The starting design is a 115-residue nanobody that sits against a DUF2325 domain-containing protein from Blautia, on a site made mostly of helices and the loops beside them. All structures and binding effects here are computed, not measured.

Target sequence: MSIVIIIGGNERMVTRYENLCENYGCKAKVFVKEHGSIKKKMGCPDLLLMFTNTVSHKMVMNASQEAKRNKIPIVRIHRASTAALQSVLEDIKGGVIHA

Starting nanobody: QVQLQESGGGLVQPGGSLRLSCAASGSSISDYDVGWYRQPPGKQREWVATIESDGITYYADSVKGRFAISRDNAKNTVYLQMNDLKPEDTAVYYCNAENPDEESWGQGTQVTVSS

Structure prediction before any mutation:
């Protein structure tokens, strides 16, 4: 079971993000708005995915730095849409998701 | 609440083409990301293509280069042009419209590719 951290997105779409990841055998942990330390909340996921249009530049940099330190793969998506997430999940299904 | 009605399905020979339409009513389609999904016989529904409200398109690998999604906001309609059809494209095709507030599905249109 792969664990995907999703940073950003739309609060009303969280369940849709979670269900979409589940269809690919992934468990999503979605942080639409971040108030705490990203280091404490990141844990050891298999992938960090960021919806960059919904998060601050500082948040993107902090999350990216922590993921790089722990050698976690990062995917950046401009618009927080299920189609964009769907396309990413299709692209990596043979490598990262459900090995 | 947007309502969706698919049309344009039918029987076609391999290598043929079809154009599906997803006509919206009740709301302007311009406010939605619109996707096509398909359910092959005896299989789970799978994603095919999406056109976002800003016009950006995405395609499943299995249909890239053969299918083209487009929107005509003036006609309140989204189209799926399907070219070079193959037997594995046989499915019921569903239109989906979503935005953060709501999600709506059409009833589906049958596409059969058989020689």
């Amino acid at each position: 079971m792969s664990i995907v951290i999703i940073i950003g997105g739309n609060e009303r779409m969280v369940t849709r993000y979670e269900n979409l990841c589940e269809n690919y055998g992934c468990k999503a942990k979605v942080f639409v708005k971040e108030h705490g330390s990203i280091k404490k909340k990141m844990g050891c996921p298999d992938l960090l995915l960021m919806f960059t249009n919904t998060v601050s530049h500082k948040m993107v940099m902090n999350a990216s730095q922590e993921a790089k330190r722990n050698k976690i793969p990062i995917v950046r998506i401009h618009r927080a849409s299920t189609a964009a997430l769907q396309s990413v999940l299709e692209d990596i299904k043979g490598g990262v998701i459900h090995a | 609440q947007v309502q969706l009605q698919e049309s344009g399905g039918g029987l076609v020979q391999p290598g043929g083409s079809l154009r599906l339409s997803c006509a919206a009513s009740g709301s302007s389609i311009s406010d939605y990301d619109v996707g096509w999904y398909r359910q092959p016989p005896g299989k789970q529904r799978e994603w095919v293509a999406t056109i976002e409200s800003d016009g950006i398109t995405y395609y499943a690998d299995s249909v890239k280069g053969r299918f083209a999604i487009s929107r005509d906001n003036a006609k309140n309609t989204v189209y799926l042009q399907m070219n070079d059809l193959k037997p594995e494209d046989t499915a019921v095709y569903y239109c989906n419209a979503e935005n953060p507030d709501e999600e709506s599905w059409g009833q589906g249109t049958q596409v059969t590719v058989s020689s």

Numbering is sequential along each chain and follows no antibody scheme. The binder's D33 (CDR1) and E52 (CDR2) form salt bridges with target R79. The binder's T50 and Y58 (CDR2) and W47 (framework) lie along the target helix between A83 and E90, while its D61 comes near the like-charged target D91. In CDR3, E98 pairs with target R16 and D101 with target R12. Between them, N99 and P100 make backbone hydrogen bonds to R16, and P100 rests on target N10 and M13.

Every substitution is made in the binder, starting from the baseline, which is the best design so far.

## Design 1: I56G

I56, in CDR2, has no lasting contact with the target. The predicted verdict on I56G is inconsequential, and the starting design remains the baseline. Glycine makes no lasting contact either, so this side chain probably contributes little to the interface.

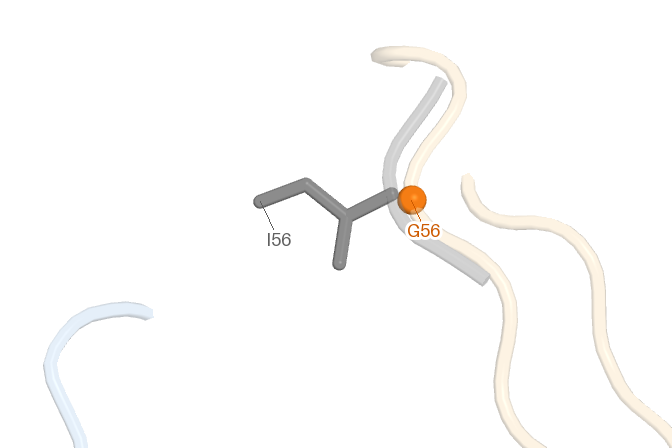
I56G, with no target residue near enough to draw; close-ups show the old side chain in gray, the new one in orange and target residues in blue. Here and below, any dashes link polar atoms that lie close in one sampled model; only those that persist from model to model count as bonds in the text.

## Design 2: D54P

D54, also in CDR2, only grazes target R79. Relative to the baseline, D54P is predicted to benefit binding, and it is carried forward. Proline packs against R79, and binder E52 gains a contact with target A83. The ring may offer a surface for the arginine's long side chain while also stiffening the loop.

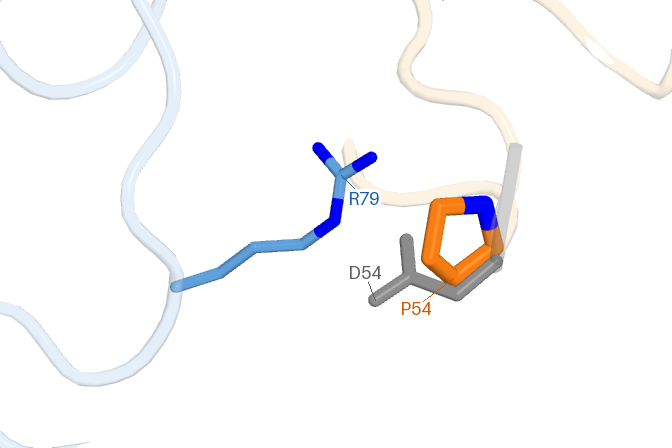
D54P beside target R79.

## Design 3: P54V and N99D

P54 rests against target R79, and N99 in CDR3 makes a backbone hydrogen bond to target R16. Swapped into the baseline, P54V and N99D severely impair predicted binding, and both are dropped. The binder can no longer be placed reliably, so contacts cannot show which substitution is responsible.

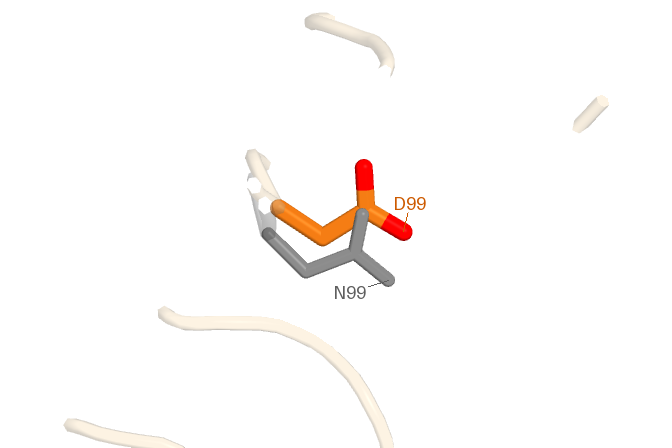
N99D, with no target residue near enough to draw.

## Design 4: I56T and Y58S

Both substitutions fall in CDR2, where I56 makes no steady contact and Y58 covers target A83, A84 and S87. The computed verdict is strongly detrimental, and the baseline stands. No dependable binding arrangement emerges. Since position 56 tolerates glycine, loss of the aromatic ring is the likelier cause, although Y58S is not tested alone.

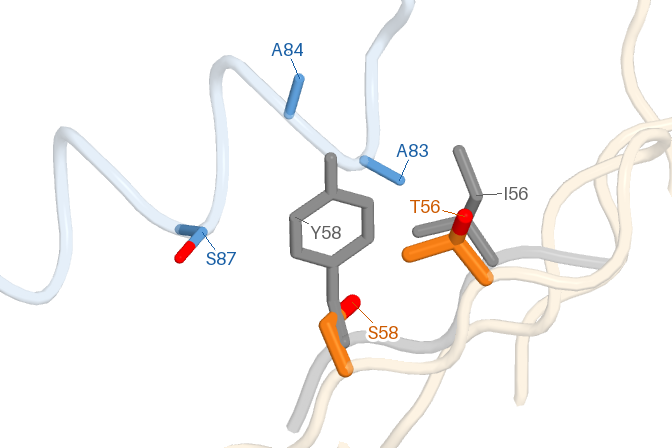
Y58S and I56T, with target A83, A84 and S87.

## Design 5: D101Y and E103L

In CDR3, D101 forms a salt bridge with target R12, and E103 brushes target R16. Together, D101Y and E103L are expected to improve binding, and both join the baseline.

Y101 packs against R12, while L103 holds no steady contact. Binder E98 gains packing with R16, and binder E52 loses its contact with target A83. An aromatic face suits arginine's flat, charged end, which may compensate for the lost salt bridge, but the gain belongs to the pair.

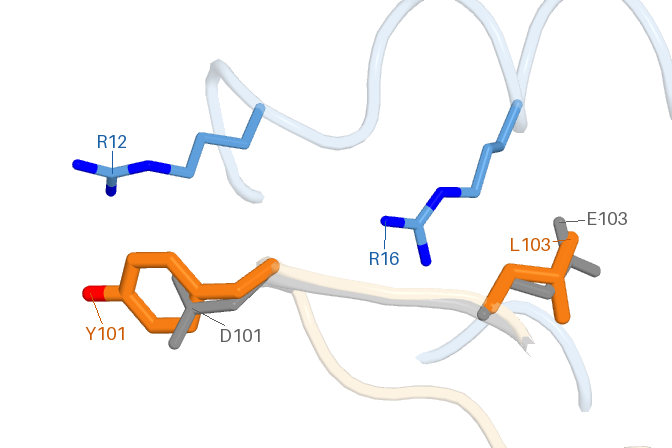
D101Y and E103L, with target R12 and R16.

## Design 6: P54R and Y58L

P54 lies against target R79, and Y58 spans target A83, A84 and S87. Introducing P54R and Y58L weakens modelled binding, so neither is kept. R54 still packs against R79 but brings two positive charges together, and L58 reaches only A83. Repulsion, reduced coverage of the helix or both could explain the loss.

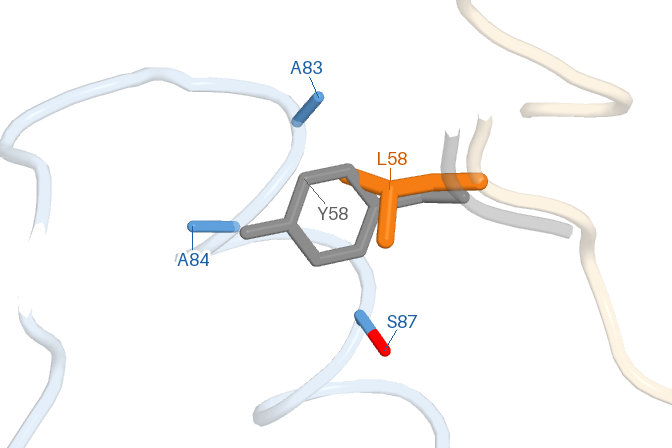
Y58L, with target A83, A84 and S87.

## Design 7: E98D

E98 in CDR3 forms a salt bridge with target R16 and a hydrogen bond with target T82, and packs against both. The prediction for E98D is strongly detrimental, and glutamate stays. The variant has no trustworthy placement on the target. Aspartate keeps the charge but is one carbon shorter, suggesting that the acid needs its full reach to engage both partners.

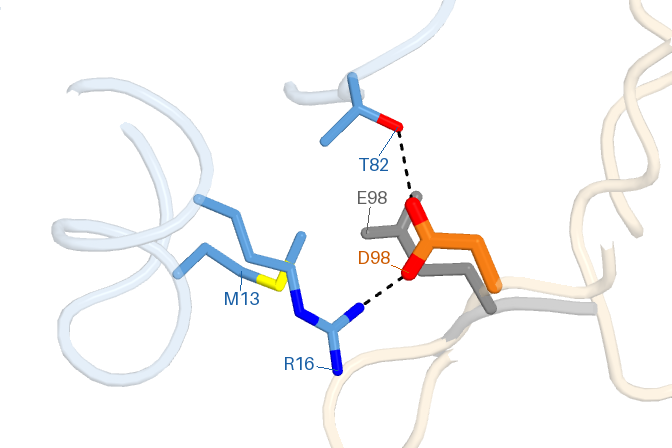
E98D, with target M13, R16 and T82.

## Design 8: P54D and Y58H

P54D restores the original aspartate in place of the proline touching target R79, and Y58H changes the ring over target A83, A84 and S87. The pair is predicted to be detrimental relative to the baseline and is discarded.

D54 makes only glancing contact with R79, binder E52 loses its packing there, and H58 no longer reaches S87. Undoing the gain of design 2 probably contributes, and the smaller ring may add to the cost.

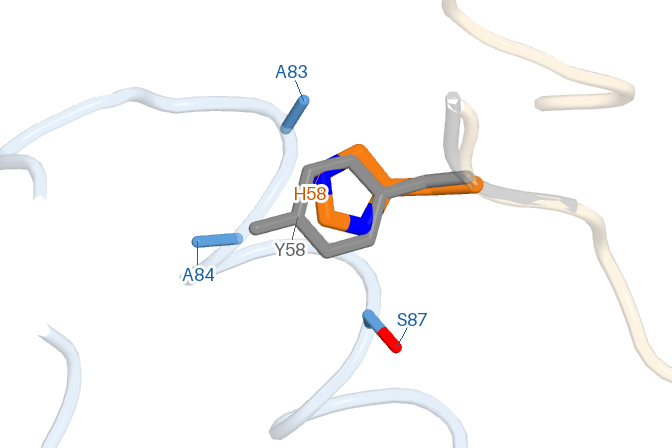
Y58H, with target A83, A84 and S87.

## Design 9: Y58I and E98D

Y58 lies on the target helix at A83, A84 and S87, while E98 links target R16 and T82. Placed in the baseline, Y58I and E98D sharply reduce computed binding and are not retained. No reliable complex is found. E98D alone already causes a large loss, so this design says little about isoleucine.

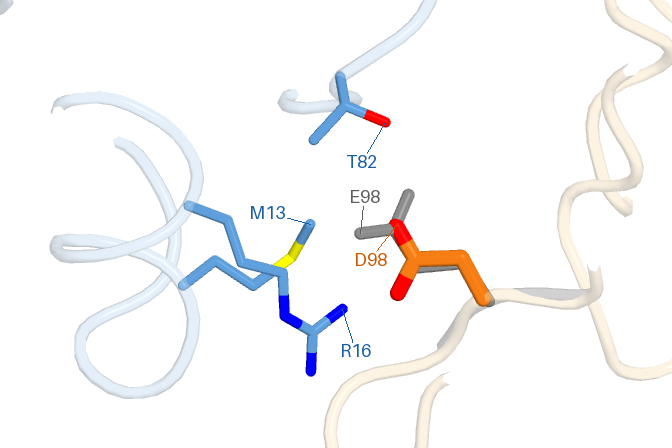
E98D laid onto the baseline's pose, with target M13, R16 and T82.

## Design 10: E98L

E98L puts a hydrocarbon side chain where glutamate bonds to target R16 and T82. The modelled verdict is strongly detrimental, leaving the baseline unchanged. The binder's position becomes uncertain. Leucine can supply neither the salt bridge nor the side-chain hydrogen bond, and together with E98D this suggests that the site needs both an acidic group and sufficient length.

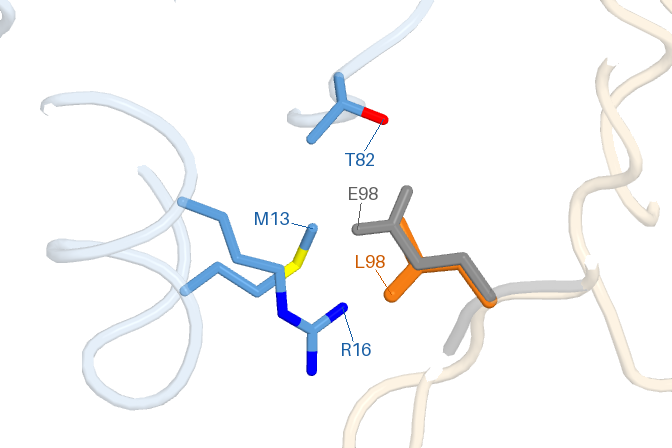
E98L laid onto the baseline's pose, with target M13, R16 and T82.

## Design 11: D33Y and Y58H

D33 in CDR1 pairs with target R79, and Y58 contacts target A83, A84 and S87. D33Y with Y58H is expected to harm binding greatly, and both are set aside. There is no dependable structure to inspect. Removing an acid from beside R79 is a plausible cause, but the effect of histidine cannot be separated from it.

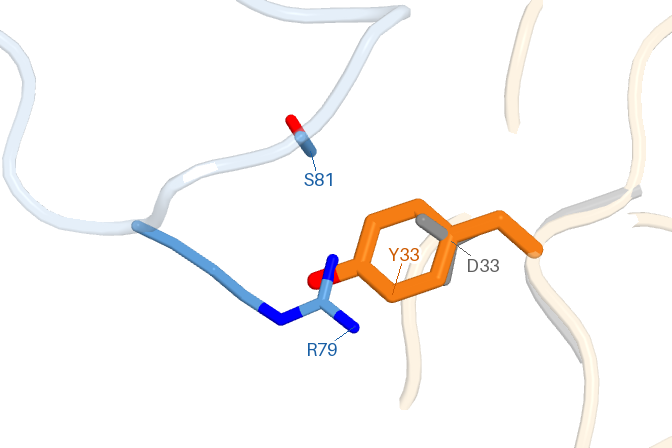
D33Y laid onto the baseline's pose, with target R79 and S81.

## Design 12: E52Y

E52 in CDR2 packs against target R79, forms a salt bridge with it and hydrogen-bonds to target S81. Swapping in E52Y severely impairs predicted binding, so glutamate is retained. The variant finds no convincing position on the target. Tyrosine is uncharged and differently shaped, and probably cannot reproduce this set of interactions.

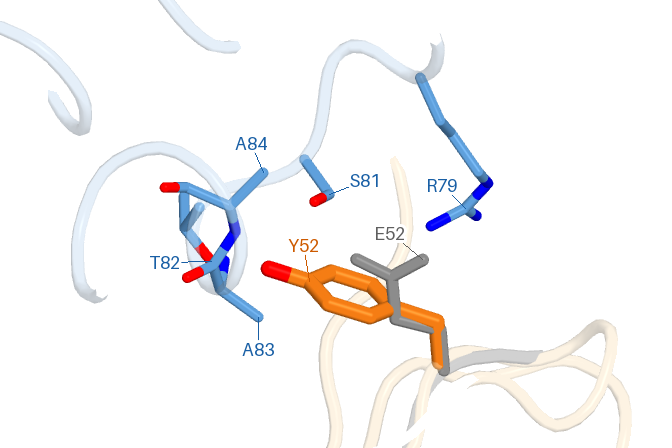
E52Y laid onto the baseline's pose, with target R79, S81, T82, A83 and A84.

## Design 13: D33W and Y101R

D33 makes a salt bridge with target R79, and Y101 rests on target R12. For D33W with Y101R, the computed verdict is detrimental, and the baseline holds.

W33 packs against target M13 and S81, so a large ring can fit here. However, the salt bridge disappears, and binder E52 and P54 both lose their packing with R79. R101 still touches R12 but sets like charges side by side, as binder D61 now does with target E90. The loosened hold on R79 and the added repulsion may both contribute.

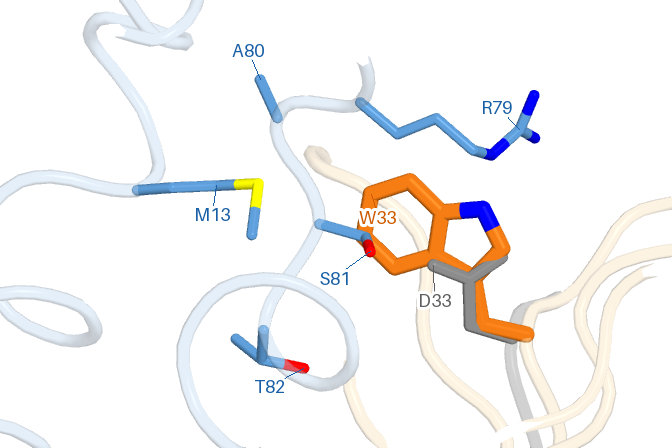
D33W, with target M13, R79, A80, S81 and T82.

## Design 14: E52D and E102R

E52 engages target R79 and S81, whereas E102 in CDR3 only skims target R16. Relative to the baseline, E52D with E102R is predicted to be strongly detrimental, and neither is adopted.

D52 keeps the salt bridge but loses the packing with R79 and the hydrogen bond to S81, and binder Y58 loses target S87. R102 remains marginal to the interface. The contacts point toward the shorter acid as the cause, although the charge reversal near R16 may also matter.

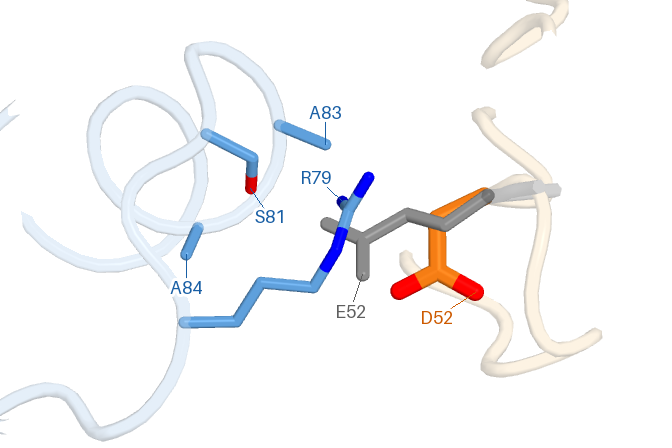
E52D, with target R79, S81, A83 and A84.

## Design 15: Y58F

Y58F removes just the hydroxyl from the ring that covers target A83, A84 and S87. The swap leaves modelled binding about the same, and the baseline keeps tyrosine. Phenylalanine touches the same residues, implying that the ring does the work and the hydroxyl adds little.

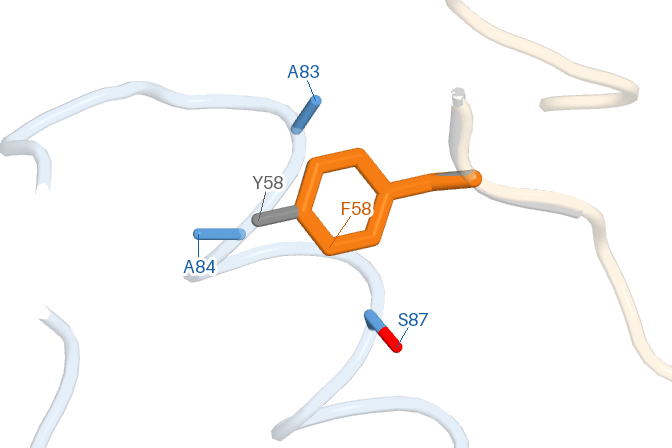
Y58F, with target A83, A84 and S87.

## Design 16: I56G and Y58W

I56 has no steady target partner, and Y58 sits over target A83, A84 and S87. The predicted verdict on I56G with Y58W is beneficial, and this becomes the baseline.

W58 keeps the helix contacts and extends to I77 on a target strand, while G56 still makes no steady contact. Packing with target M13 passes from binder P100 to E98. The broader ring is the likely source of the gain, since I56G alone is neutral in design 1, although glycine could help the loop accommodate tryptophan.

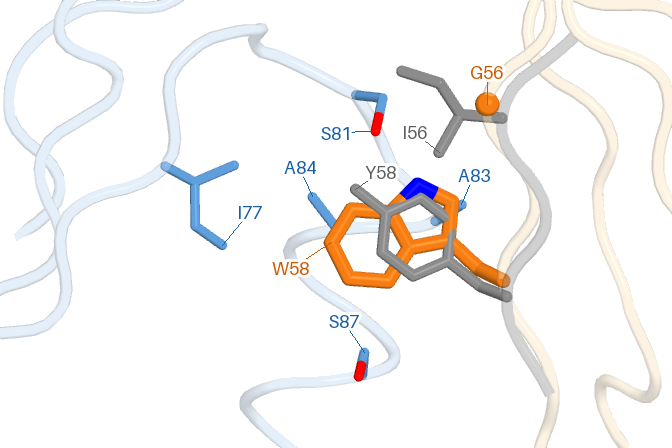
Y58W and I56G, with target I77, S81, A83, A84 and S87.

## What the target wants from a binder

Design 16 is the best overall, carrying D54P, I56G, Y58W, D101Y and E103L. Its interface is modelled with confidence, and its predicted binding is far better than that of the start.

Final nanobody: QVQLQESGGGLVQPGGSLRLSCAASGSSISDYDVGWYRQPPGKQREWVATIESPGGTWYADSVKGRFAISRDNAKNTVYLQMNDLKPEDTAVYYCNAENPYELSWGQGTQVTVSS

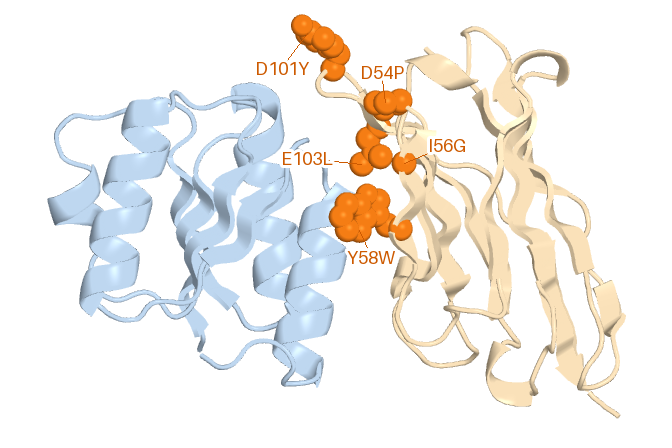
The whole final complex, with the target in pale blue, the binder in pale orange and side chains that differ from the start as orange spheres.

The predictions favor glutamate at binder positions 52 and 98, each joining a target arginine to a nearby polar residue: R79 to S81, and R16 to T82. Around R79, they also favor the binder's aspartate at 33 and proline at 54. Binder position 58 does best with a broad aromatic ring over the small helix residues A83, A84 and S87, with tryptophan also reaching target I77. Tyrosine at 101, against target R12, is favored together with leucine at 103, while position 56 needs no side chain. The binder's W47 and T50 also line the helix but remain untested.

The predictions argue against shortening or replacing either key glutamate. They also disfavor designs with a small or non-aromatic residue at 58, an aromatic in place of D33, or positive charge beside the target's arginines, though each of those warnings rests on paired substitutions.